# Fitting a nanobody to a stress-response A/B barrel domain

How does a small binder hold a surface that offers so many kinds of chemistry at once? The site here, on a Clostridia protein annotated as a stress-response A/B barrel domain-containing protein, combines a strand with exposed backbone, small alanine side chains, several positively charged lysines, a tryptophan on a nearby helix and a lone acidic residue in a loop. A binder has to satisfy the backbone, cover the greasy parts and cope with the charge.

The binder is a nanobody, which meets its target mainly through three loops: CDR1, CDR2 and CDR3. Nothing here is measured in a lab: the structures are computed, and each effect is called from how a structure prediction model scores the interface.

Target sequence: MTHHIIVKFLDTVSNKEELISQIDVLFSHATEIPGIQHVQTFSSCIDRANRYDLMIKMVFEPEILNVWDSSELHKKWKDDFGKYLAAKTIFDC

Starting nanobody sequence: QVQLVESGGGLVQAGGSLRLSCAASGFTVSDAAMAWYRQAPGKEREWVAAIYVGGGGTKYADSVKGRFTISRDNAKNTVYLQMNSLKPEDTAVYYCYVQYFGKYWGQGTQVTVSA

Predicted structure:
Amino acid sequence: MTHHIIVKFLDTVSNKEELISQIDVLFSHATEIPGIQHVQTFSSCIDRANRYDLMIKMVFEPEILNVWDSSELHKKWKDDFGKYLAAKTIFDC
Amino acid sequence: QVQLVESGGGLVQAGGSLRLSCAASGFTVSDAAMAWYRQAPGKEREWVAAIYVGGGGTKYADSVKGRFTISRDNAKNTVYLQMNSLKPEDTAVYYCYVQYFGKYWGQGTQVTVSA
Repeated sequence: MTHHIIVKFLDTVSNKEELISQIDVLFSHATEIPGIQHVQTFSSCIDRANRYDLMIKMVFEPEILNVWDSSELHKKWKDDFGKYLAAKTIFDC
Repeated sequence: QVQLVESGGGLVQAGGSLRLSCAASGFTVSDAAMAWYRQAPGKEREWVAAIYVGGGGTKYADSVKGRFTISRDNAKNTVYLQMNSLKPEDTAVYYCYVQYFGKYWGQGTQVTVSA
């Protein structure tokens, strides 16, 4: 499956590019988790109000979702970056 | 449509407690950053507390730290403000707020703290 984390940043975030770079560094370690095959981040290319800012794509089999959810990387994602998010949605396919 | 409905305001003696509720519709409260603001008569609306997207934690204005607690109940799609050790200075209309592809406010709930 392909797991997509899609986020919108708060208006109070002054440097989105720096924040995205920090998120990219964190997620660059995701393939160190057994069962996570691929990870990539995508910045939004269109600046309109109804757009998200960042998409994080991860490829793993469905049974790995619980491994991801309980991982230290997932906890660091929430603890370190959750405060910058106005919204988050998940899309799995 | 995003909608926020506050409740739980009222009259309380100084030192007392109240819990405010903000029932949300049109989005899931765990997926959005939410906040409480308040406006006293003759003053500008001021930020009180925030709760961030899941795991992002909470933040409080200095004037309420240690007395107020923001939380959420995902099953009820509701955000709370537990207000303890209330003071006359806490008297205000309290507003629930969300930034969710736009900025949305509730109608407000009156809190009155008597000496």

Residues are counted sequentially along each chain, so the nanobody numbers may differ from standard antibody schemes.

On the target, the strand includes A86, A87 and K88, the helix includes W77, K78 and K83, and the loops include L10, D11, N50 and Y52. In the starting model, the binder's D31 and A33 (CDR1) form backbone-to-backbone hydrogen bonds with the strand. Y52 and V53 (CDR2) cover its surroundings. In CDR3, Q99 and K103 engage target D11, Y100 rests on A87, and F101 lies against K8, N50 and Y52. This is the first parent sequence. Each mutant below is compared with the parent sequence of its moment, which is replaced only when a mutant is predicted to be better.

## Y52D

Binder Y52, in CDR2, packs against target L10 and K83. The change swaps its aromatic ring for a short, negatively charged side chain. How would Y52D change the binder's engagement with the target?

It is predicted to weaken engagement, so the parent sequence stays. The model does not place D52 with confidence, so no new contacts can be described. The likely reason is the loss of the broad ring; a negative charge near K83 does not appear to make up for it.

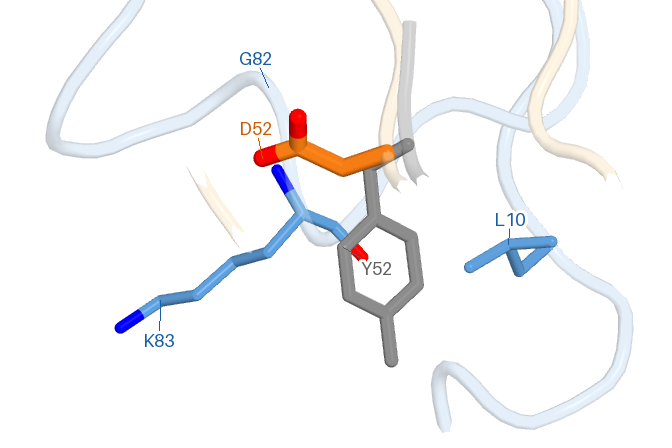
Close-up of Y52D with target residues L10, G82 and K83; the old side chain is gray, the new one orange and the target's residues blue. In every panel, a dashed line is a polar contact in that particular model; the text follows the consensus of the predictions, so the two can differ.

## A33K

Binder A33, in CDR1, forms a backbone-to-backbone hydrogen bond with target A86. The change puts a long, positively charged side chain at this spot. After A33K, how well does this binder bind?

Probably less well than before, according to the model, and the parent sequence is kept. K33 has no reliably modelled position. Its bulk is a plausible culprit, since alanine sits close to the strand here and lysine is much larger.

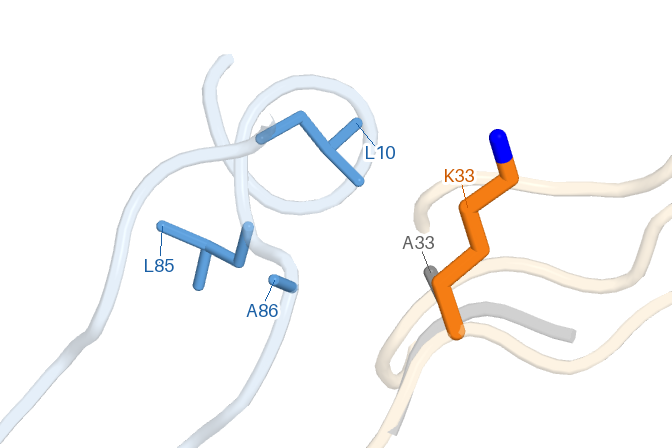
Close-up of A33K with target residues L10, L85 and A86.

## V53N

Binder V53, in CDR2, packs on target L85 and K88. The change keeps a modest size but replaces a greasy side chain with a polar one. Does the V53N variant bind the target more tightly than the parent sequence does?

No, it is predicted to bind less tightly, and the parent sequence carries on. The model is unsure where N53 sits. A reasonable inference is that a polar amide is a poorer partner than valine for a surface that includes L85.

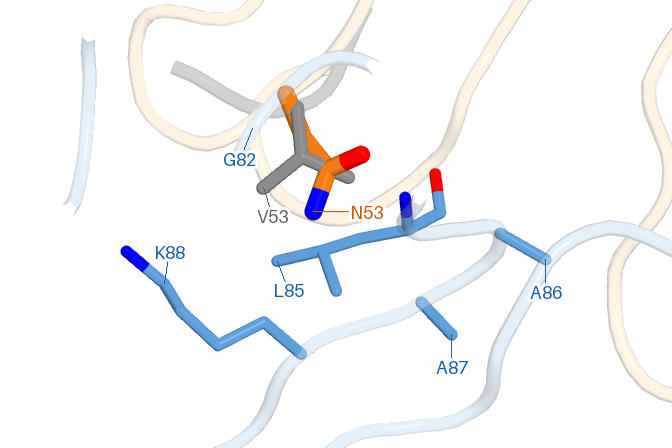
Close-up of V53N, laid onto the earlier design's pose, with target residues G82, L85, A86, A87 and K88.

## D31S

Binder D31, in CDR1, reaches target K88 through a backbone-to-backbone hydrogen bond. The change removes the acidic side chain and leaves a small polar one. Would you expect D31S to loosen this binder's hold on the target?

No, the predicted hold is about the same, and the parent sequence is not replaced. S31 keeps the backbone hydrogen bond with K88, and the binder's V53 now also packs on target A87. The contact at position 31 belongs to the backbone, which probably explains why losing the charge matters so little.

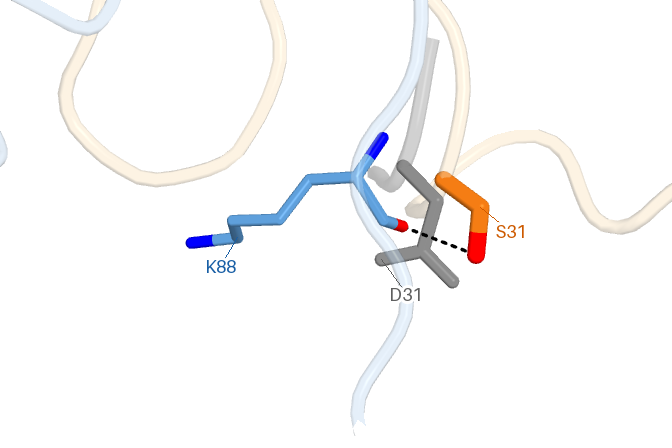
Close-up of D31S with target residue K88.

## F101E

Binder F101, in CDR3, packs on target K8, N50 and Y52. The change trades its aromatic ring for a negatively charged side chain, with K8 close by. Is binding to the target diminished in the F101E variant?

Yes, the model expects it to be diminished, so F101 remains in the parent sequence. E101 is not confidently positioned. Losing the greasy ring probably costs more than any attraction to K8 returns.

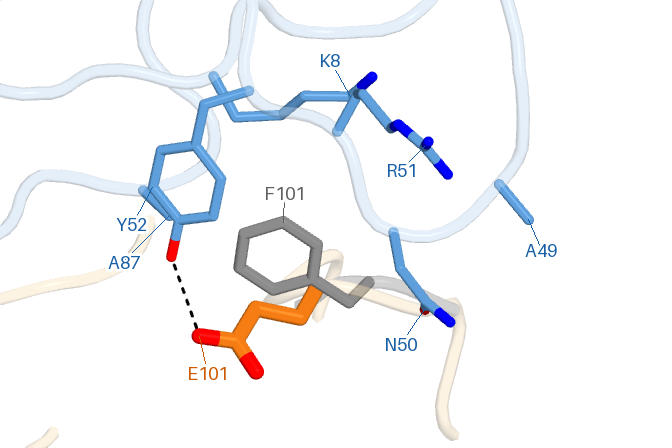
Close-up of F101E with target residues K8, A49, N50, R51, Y52 and A87.

## A32G

Binder A32, in CDR1, only grazes target A86 and A87. The change removes its single methyl group. How would A32G change the binder's engagement with the target?

It weakens engagement in the prediction, and the parent sequence goes forward unaltered. G32 has no dependable placement. Such slight contacts do not really explain the drop; glycine's extra backbone flexibility may contribute.

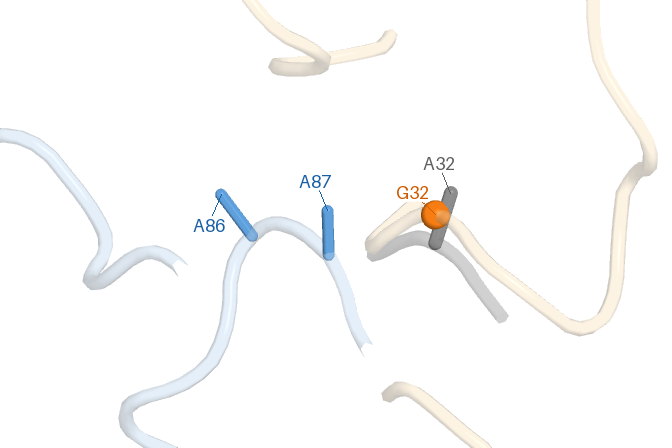
Close-up of A32G with target residues A86 and A87.

## G55A + F101N

Two changes arrive together. Binder G55, in CDR2, makes only marginal contact with target K78 and D79, while F101, in CDR3, packs on K8, N50 and Y52. After G55A + F101N, how well does this binder bind?

Probably less well than before, by the model's estimate, so neither change is kept. Neither new residue is placed with confidence. Replacing the F101 ring with a small polar group may well hurt, as F101E is also predicted to, but the pair does not reveal how much G55A adds.

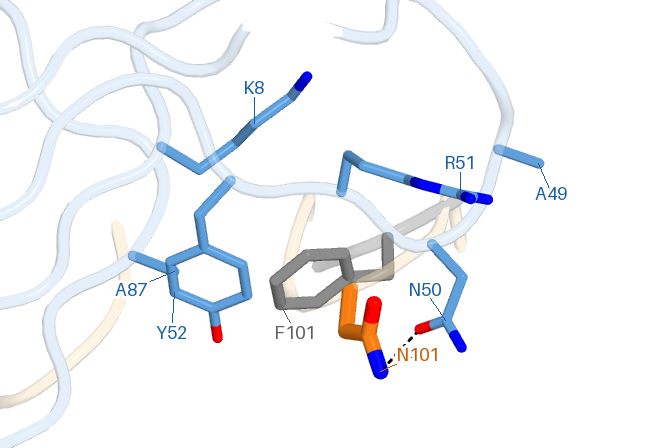
Close-up of F101N with target residues K8, A49, N50, R51, Y52 and A87.

## Y52V + V53Y

These changes move the tyrosine one position along CDR2. In the parent sequence, binder Y52 packs on target L10 and K83, and V53 packs on L85 and K88. Does the Y52V + V53Y variant bind the target more tightly than the parent sequence does?

No, less tightly, the model predicts, and the original order of side chains stays. Neither V52 nor Y53 settles into a trusted position. The two sites face different target residues, so a ring at 53 probably cannot stand in for one at 52, though the separate effects remain unknown.

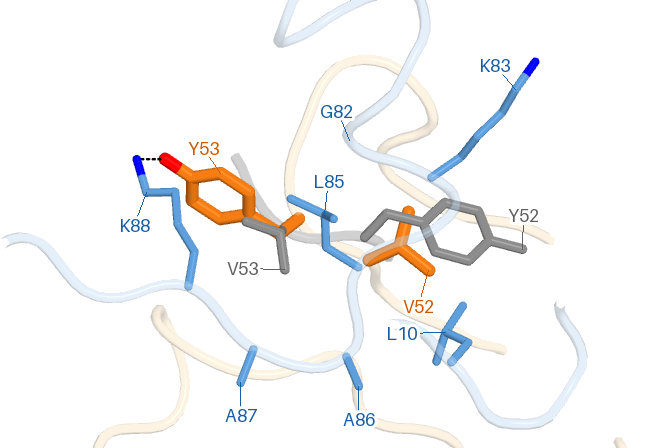
Close-up of V53Y and Y52V with target residues L10, G82, K83, L85, A86, A87 and K88.

## D31P

Position 31 comes up again. Binder D31 still holds target K88 by a backbone-to-backbone hydrogen bond, and the change now introduces proline. Would you expect D31P to loosen this binder's hold on the target?

Yes, it is predicted to loosen, and D31 stays in the parent sequence. No confident contacts can be assigned to P31. Proline's ring restricts the backbone, which likely disturbs a spot where the backbone itself makes the contact.

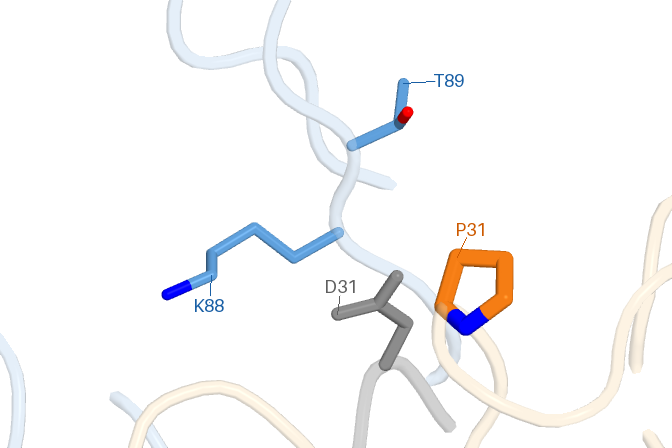
Close-up of D31P with target residues K88 and T89.

## Y52W + G54Y

Two CDR2 changes are made at once. Binder Y52 packs on target L10 and K83, while G54 scarcely meets K78. The changes enlarge one aromatic side chain and add another. Is binding to the target diminished in the Y52W + G54Y variant?

No; it is predicted to be enhanced, and this mutant becomes the parent sequence. W52 packs on G82 and K83. Y54 packs on W77, K78, L85 and K88 and forms a hydrogen bond with W77. Elsewhere, the binder's D31 gains a salt bridge with K88, and V53 packs on A87. The added aromatic surface over the helix and its lysines is the probable source of the gain, but the two changes cannot be credited separately.

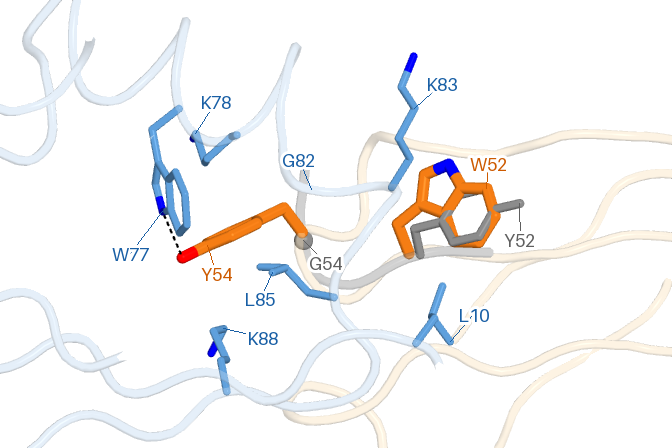
Close-up of G54Y and Y52W with target residues L10, W77, K78, G82, K83, L85 and K88.

## Q99L

Binder Q99, in CDR3, packs on target L10, D11 and A86, and its side chain forms a hydrogen bond with the D11 backbone. The change keeps a similar size but removes the polar group. How would Q99L change the binder's engagement with the target?

It weakens engagement greatly in the prediction, so the parent sequence keeps Q99. The pose of L99 is too uncertain to read. Leucine cannot make a side-chain hydrogen bond, which probably leaves the polar surroundings of D11 unsatisfied.

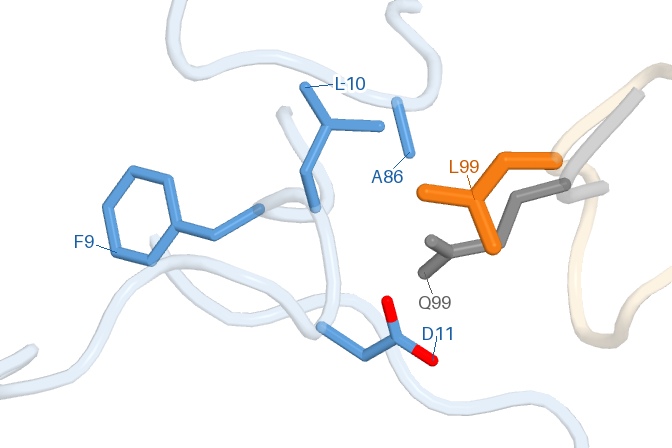
Close-up of Q99L, laid onto the earlier design's pose, with target residues F9, L10, D11 and A86.

## G56Y

Binder G56, in CDR2, has no steady contact with the target. The change gives this position a large aromatic side chain with a hydroxyl group. After G56Y, how well does this binder bind?

Probably better than before, the model suggests, and G56Y joins the parent sequence. Y56 packs on target W77, K78, G82 and L85 and forms a hydrogen bond with W77, while the binder's A33 now packs on A86. In exchange, D31 loses its salt bridge with K88, and Y54 loses its hydrogen bond and packing with W77. The new ring probably supplies more contact than those losses remove.

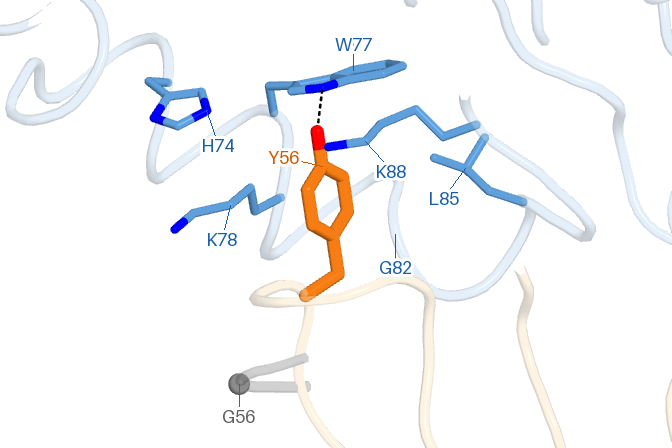
Close-up of G56Y, with the old binder laid onto the new pose, and target residues H74, W77, K78, G82, L85 and K88.

## W52Y + F101E

This pair returns position 52 to tyrosine and makes position 101 acidic. Binder W52 packs on target G82 and K83, and F101 packs on K8, N50 and Y52. Does the W52Y + F101E variant bind the target more tightly than the parent sequence does?

No, it is predicted to bind far less tightly, and both residues stay as they were. Neither replacement has a confident position. F101E is also predicted to hurt on its own, so losing that ring probably contributes here; the share due to W52Y is unclear.

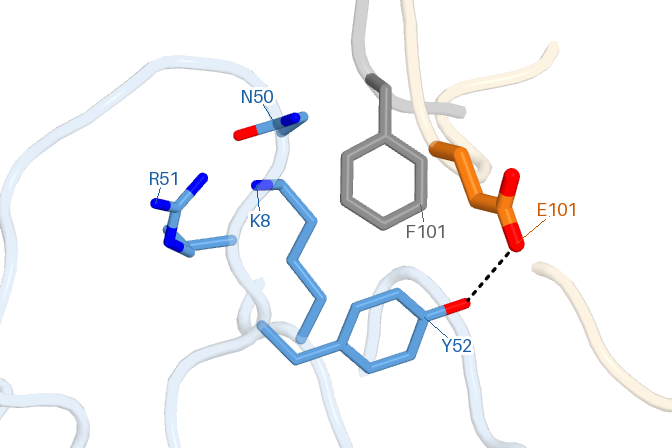
Close-up of F101E with target residues K8, N50, R51 and Y52.

## A33L

Binder A33 now both packs on target A86 and forms its backbone-to-backbone hydrogen bond there. The change keeps the position greasy but makes it bulkier. Would you expect A33L to loosen this binder's hold on the target?

Yes, it loosens by a wide margin in the prediction, and A33 remains. L33 cannot be located with confidence. Size is the likely problem, as it may be for the larger lysine: greasy character alone does not rescue a bulky side chain beside the strand.

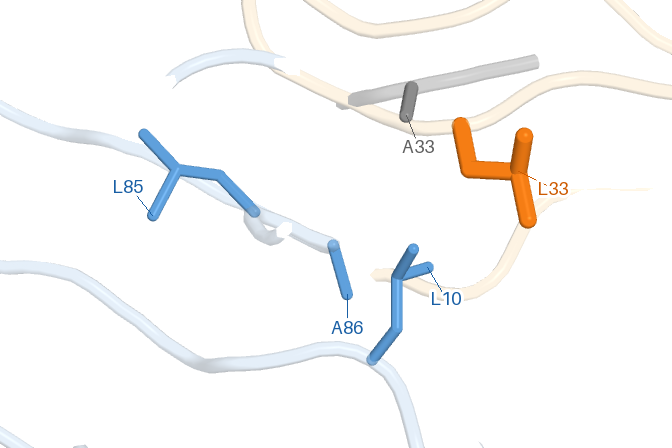
Close-up of A33L with target residues L10, L85 and A86.

## A33S

The same alanine, with the same packing and backbone hydrogen bond at target A86, is now changed to serine, which is nearly as small but polar. Is binding to the target diminished in the A33S variant?

No; the model has it enhanced, and S33 enters the parent sequence. The backbone hydrogen bond with A86 survives, and the serine side chain adds one to the backbone of L85. Elsewhere in the binder, Y54 packs on K88 and Y56 forms a hydrogen bond with K88. Serine probably suits the spot because it adds polarity with little bulk.

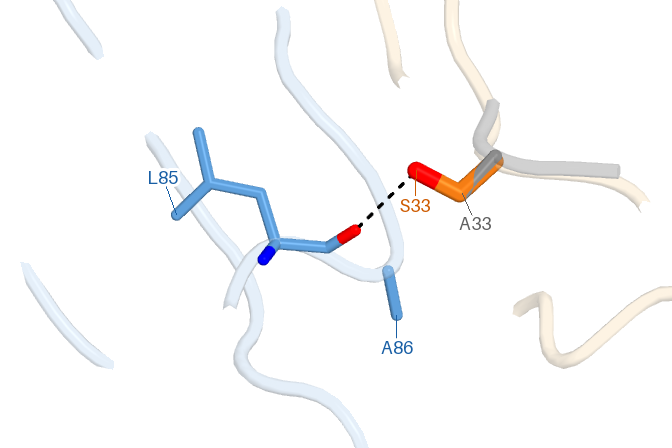
Close-up of A33S with target residues L85 and A86.

## Y56I

Binder Y56 now forms hydrogen bonds with target W77 and K88 and packs on W77, K78, G82, L85 and K88. The change keeps a greasy side chain but gives up both the ring and the hydroxyl. How would Y56I change the binder's engagement with the target?

It is predicted to weaken engagement, so Y56 is retained. I56 packs only on K78. The binder's Y54 partly fills in, packing on W77 and K78 and forming a hydrogen bond with W77. That compensation is apparently not enough to replace what the larger, partly polar tyrosine provides.

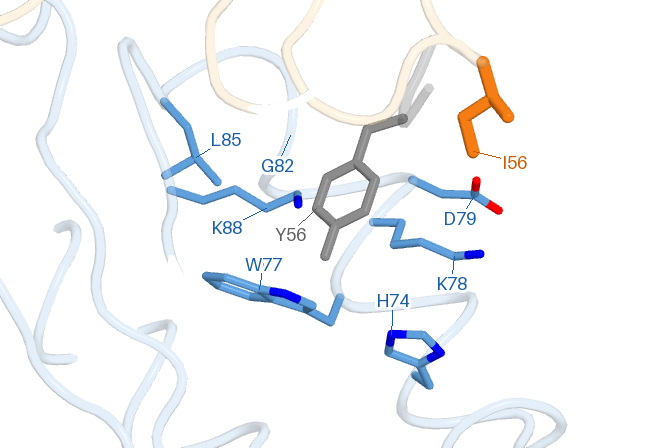
Close-up of Y56I with target residues H74, W77, K78, D79, G82, L85 and K88.

## V53D

Binder V53 packs on target L85, A87 and K88. The change replaces this greasy side chain with an acidic one near a lysine. After V53D, how well does this binder bind?

Probably far less well than before, in the model's view, and V53 stays in the parent sequence. D53 has no trustworthy pose. Placing a charge against L85 and A87 is likely unfavorable, and the nearby K88 does not seem to offset it.

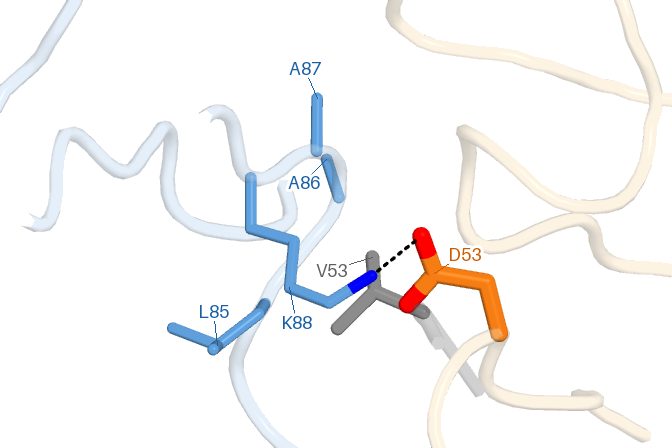
Close-up of V53D with target residues L85, A86, A87 and K88.

## Q99F

Binder Q99 packs on target L10, D11 and A86. Its side chain also forms hydrogen bonds with the backbones of F9 and D11 and with the D11 side chain. The change substitutes a larger, nonpolar ring. Does the Q99F variant bind the target more tightly than the parent sequence does?

No, far less tightly, the model predicts, and Q99 is kept. F99 is not placed reliably. As with leucine, the likely cost is the loss of a side chain that can form hydrogen bonds.

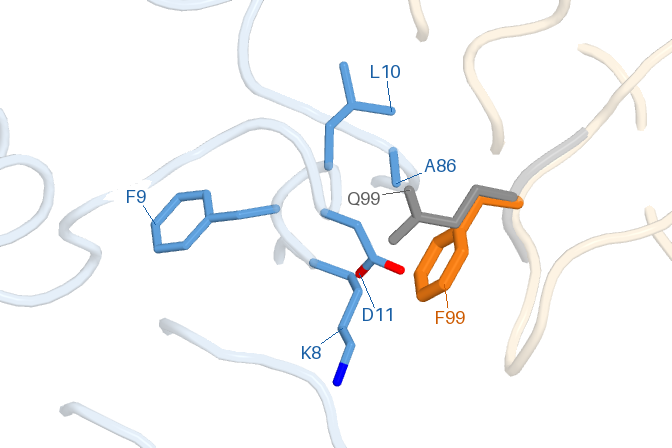
Close-up of Q99F, laid onto the earlier design's pose, with target residues K8, F9, L10, D11 and A86.

## The best design and what this target wants

The best design carries A33S, Y52W, G54Y and G56Y. It is predicted to bind far better than the starting nanobody, although the model is only moderately confident in its interface.

Final nanobody sequence: QVQLVESGGGLVQAGGSLRLSCAASGFTVSDASMAWYRQAPGKEREWVAAIWVYGYGTKYADSVKGRFTISRDNAKNTVYLQMNSLKPEDTAVYYCYVQYFGKYWGQGTQVTVSA

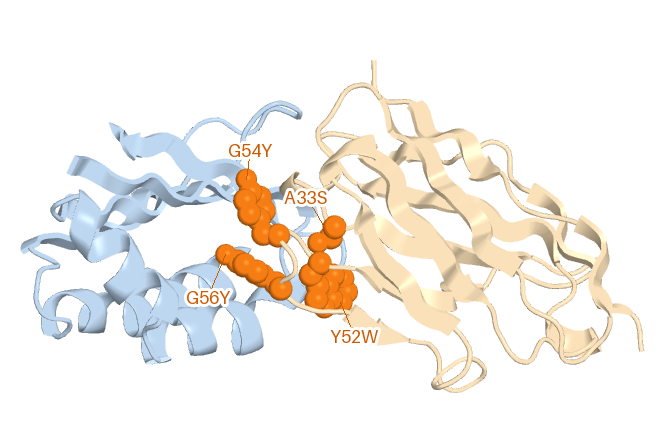
The whole final complex, with the target pale blue, the binder pale orange and the side chains that differ from the start shown as orange spheres.

Along the target's strand, the predictions favor a binder that keeps its backbone available and its side chains small. Position 31 tolerates serine but not proline. Position 33 favors serine over alanine, and both over lysine or leucine. Position 32 is better as alanine than glycine, for reasons the contacts leave open. Position 53 favors valine: asparagine and aspartate both look worse, while tyrosine was tried only alongside another change.

Over the helix and its lysines, the predictions favor aromatic side chains. Tyrosine at 56 has the clearest support, since it is better than both glycine and isoleucine. Tryptophan at 52 and tyrosine at 54 look good as a pair, with their individual shares unknown.

In CDR3, position 99 favors glutamine, which can form hydrogen bonds around D11, over leucine or phenylalanine. Position 101 favors phenylalanine against K8, N50 and Y52. Y100, against A87, and K103, in a salt bridge with D11, look useful in the models but were never varied.

The main thing to avoid is trading a well-packed side chain for an acidic one just because a lysine is near. At 52, 53 and 101, that exchange is predicted to cost binding each time.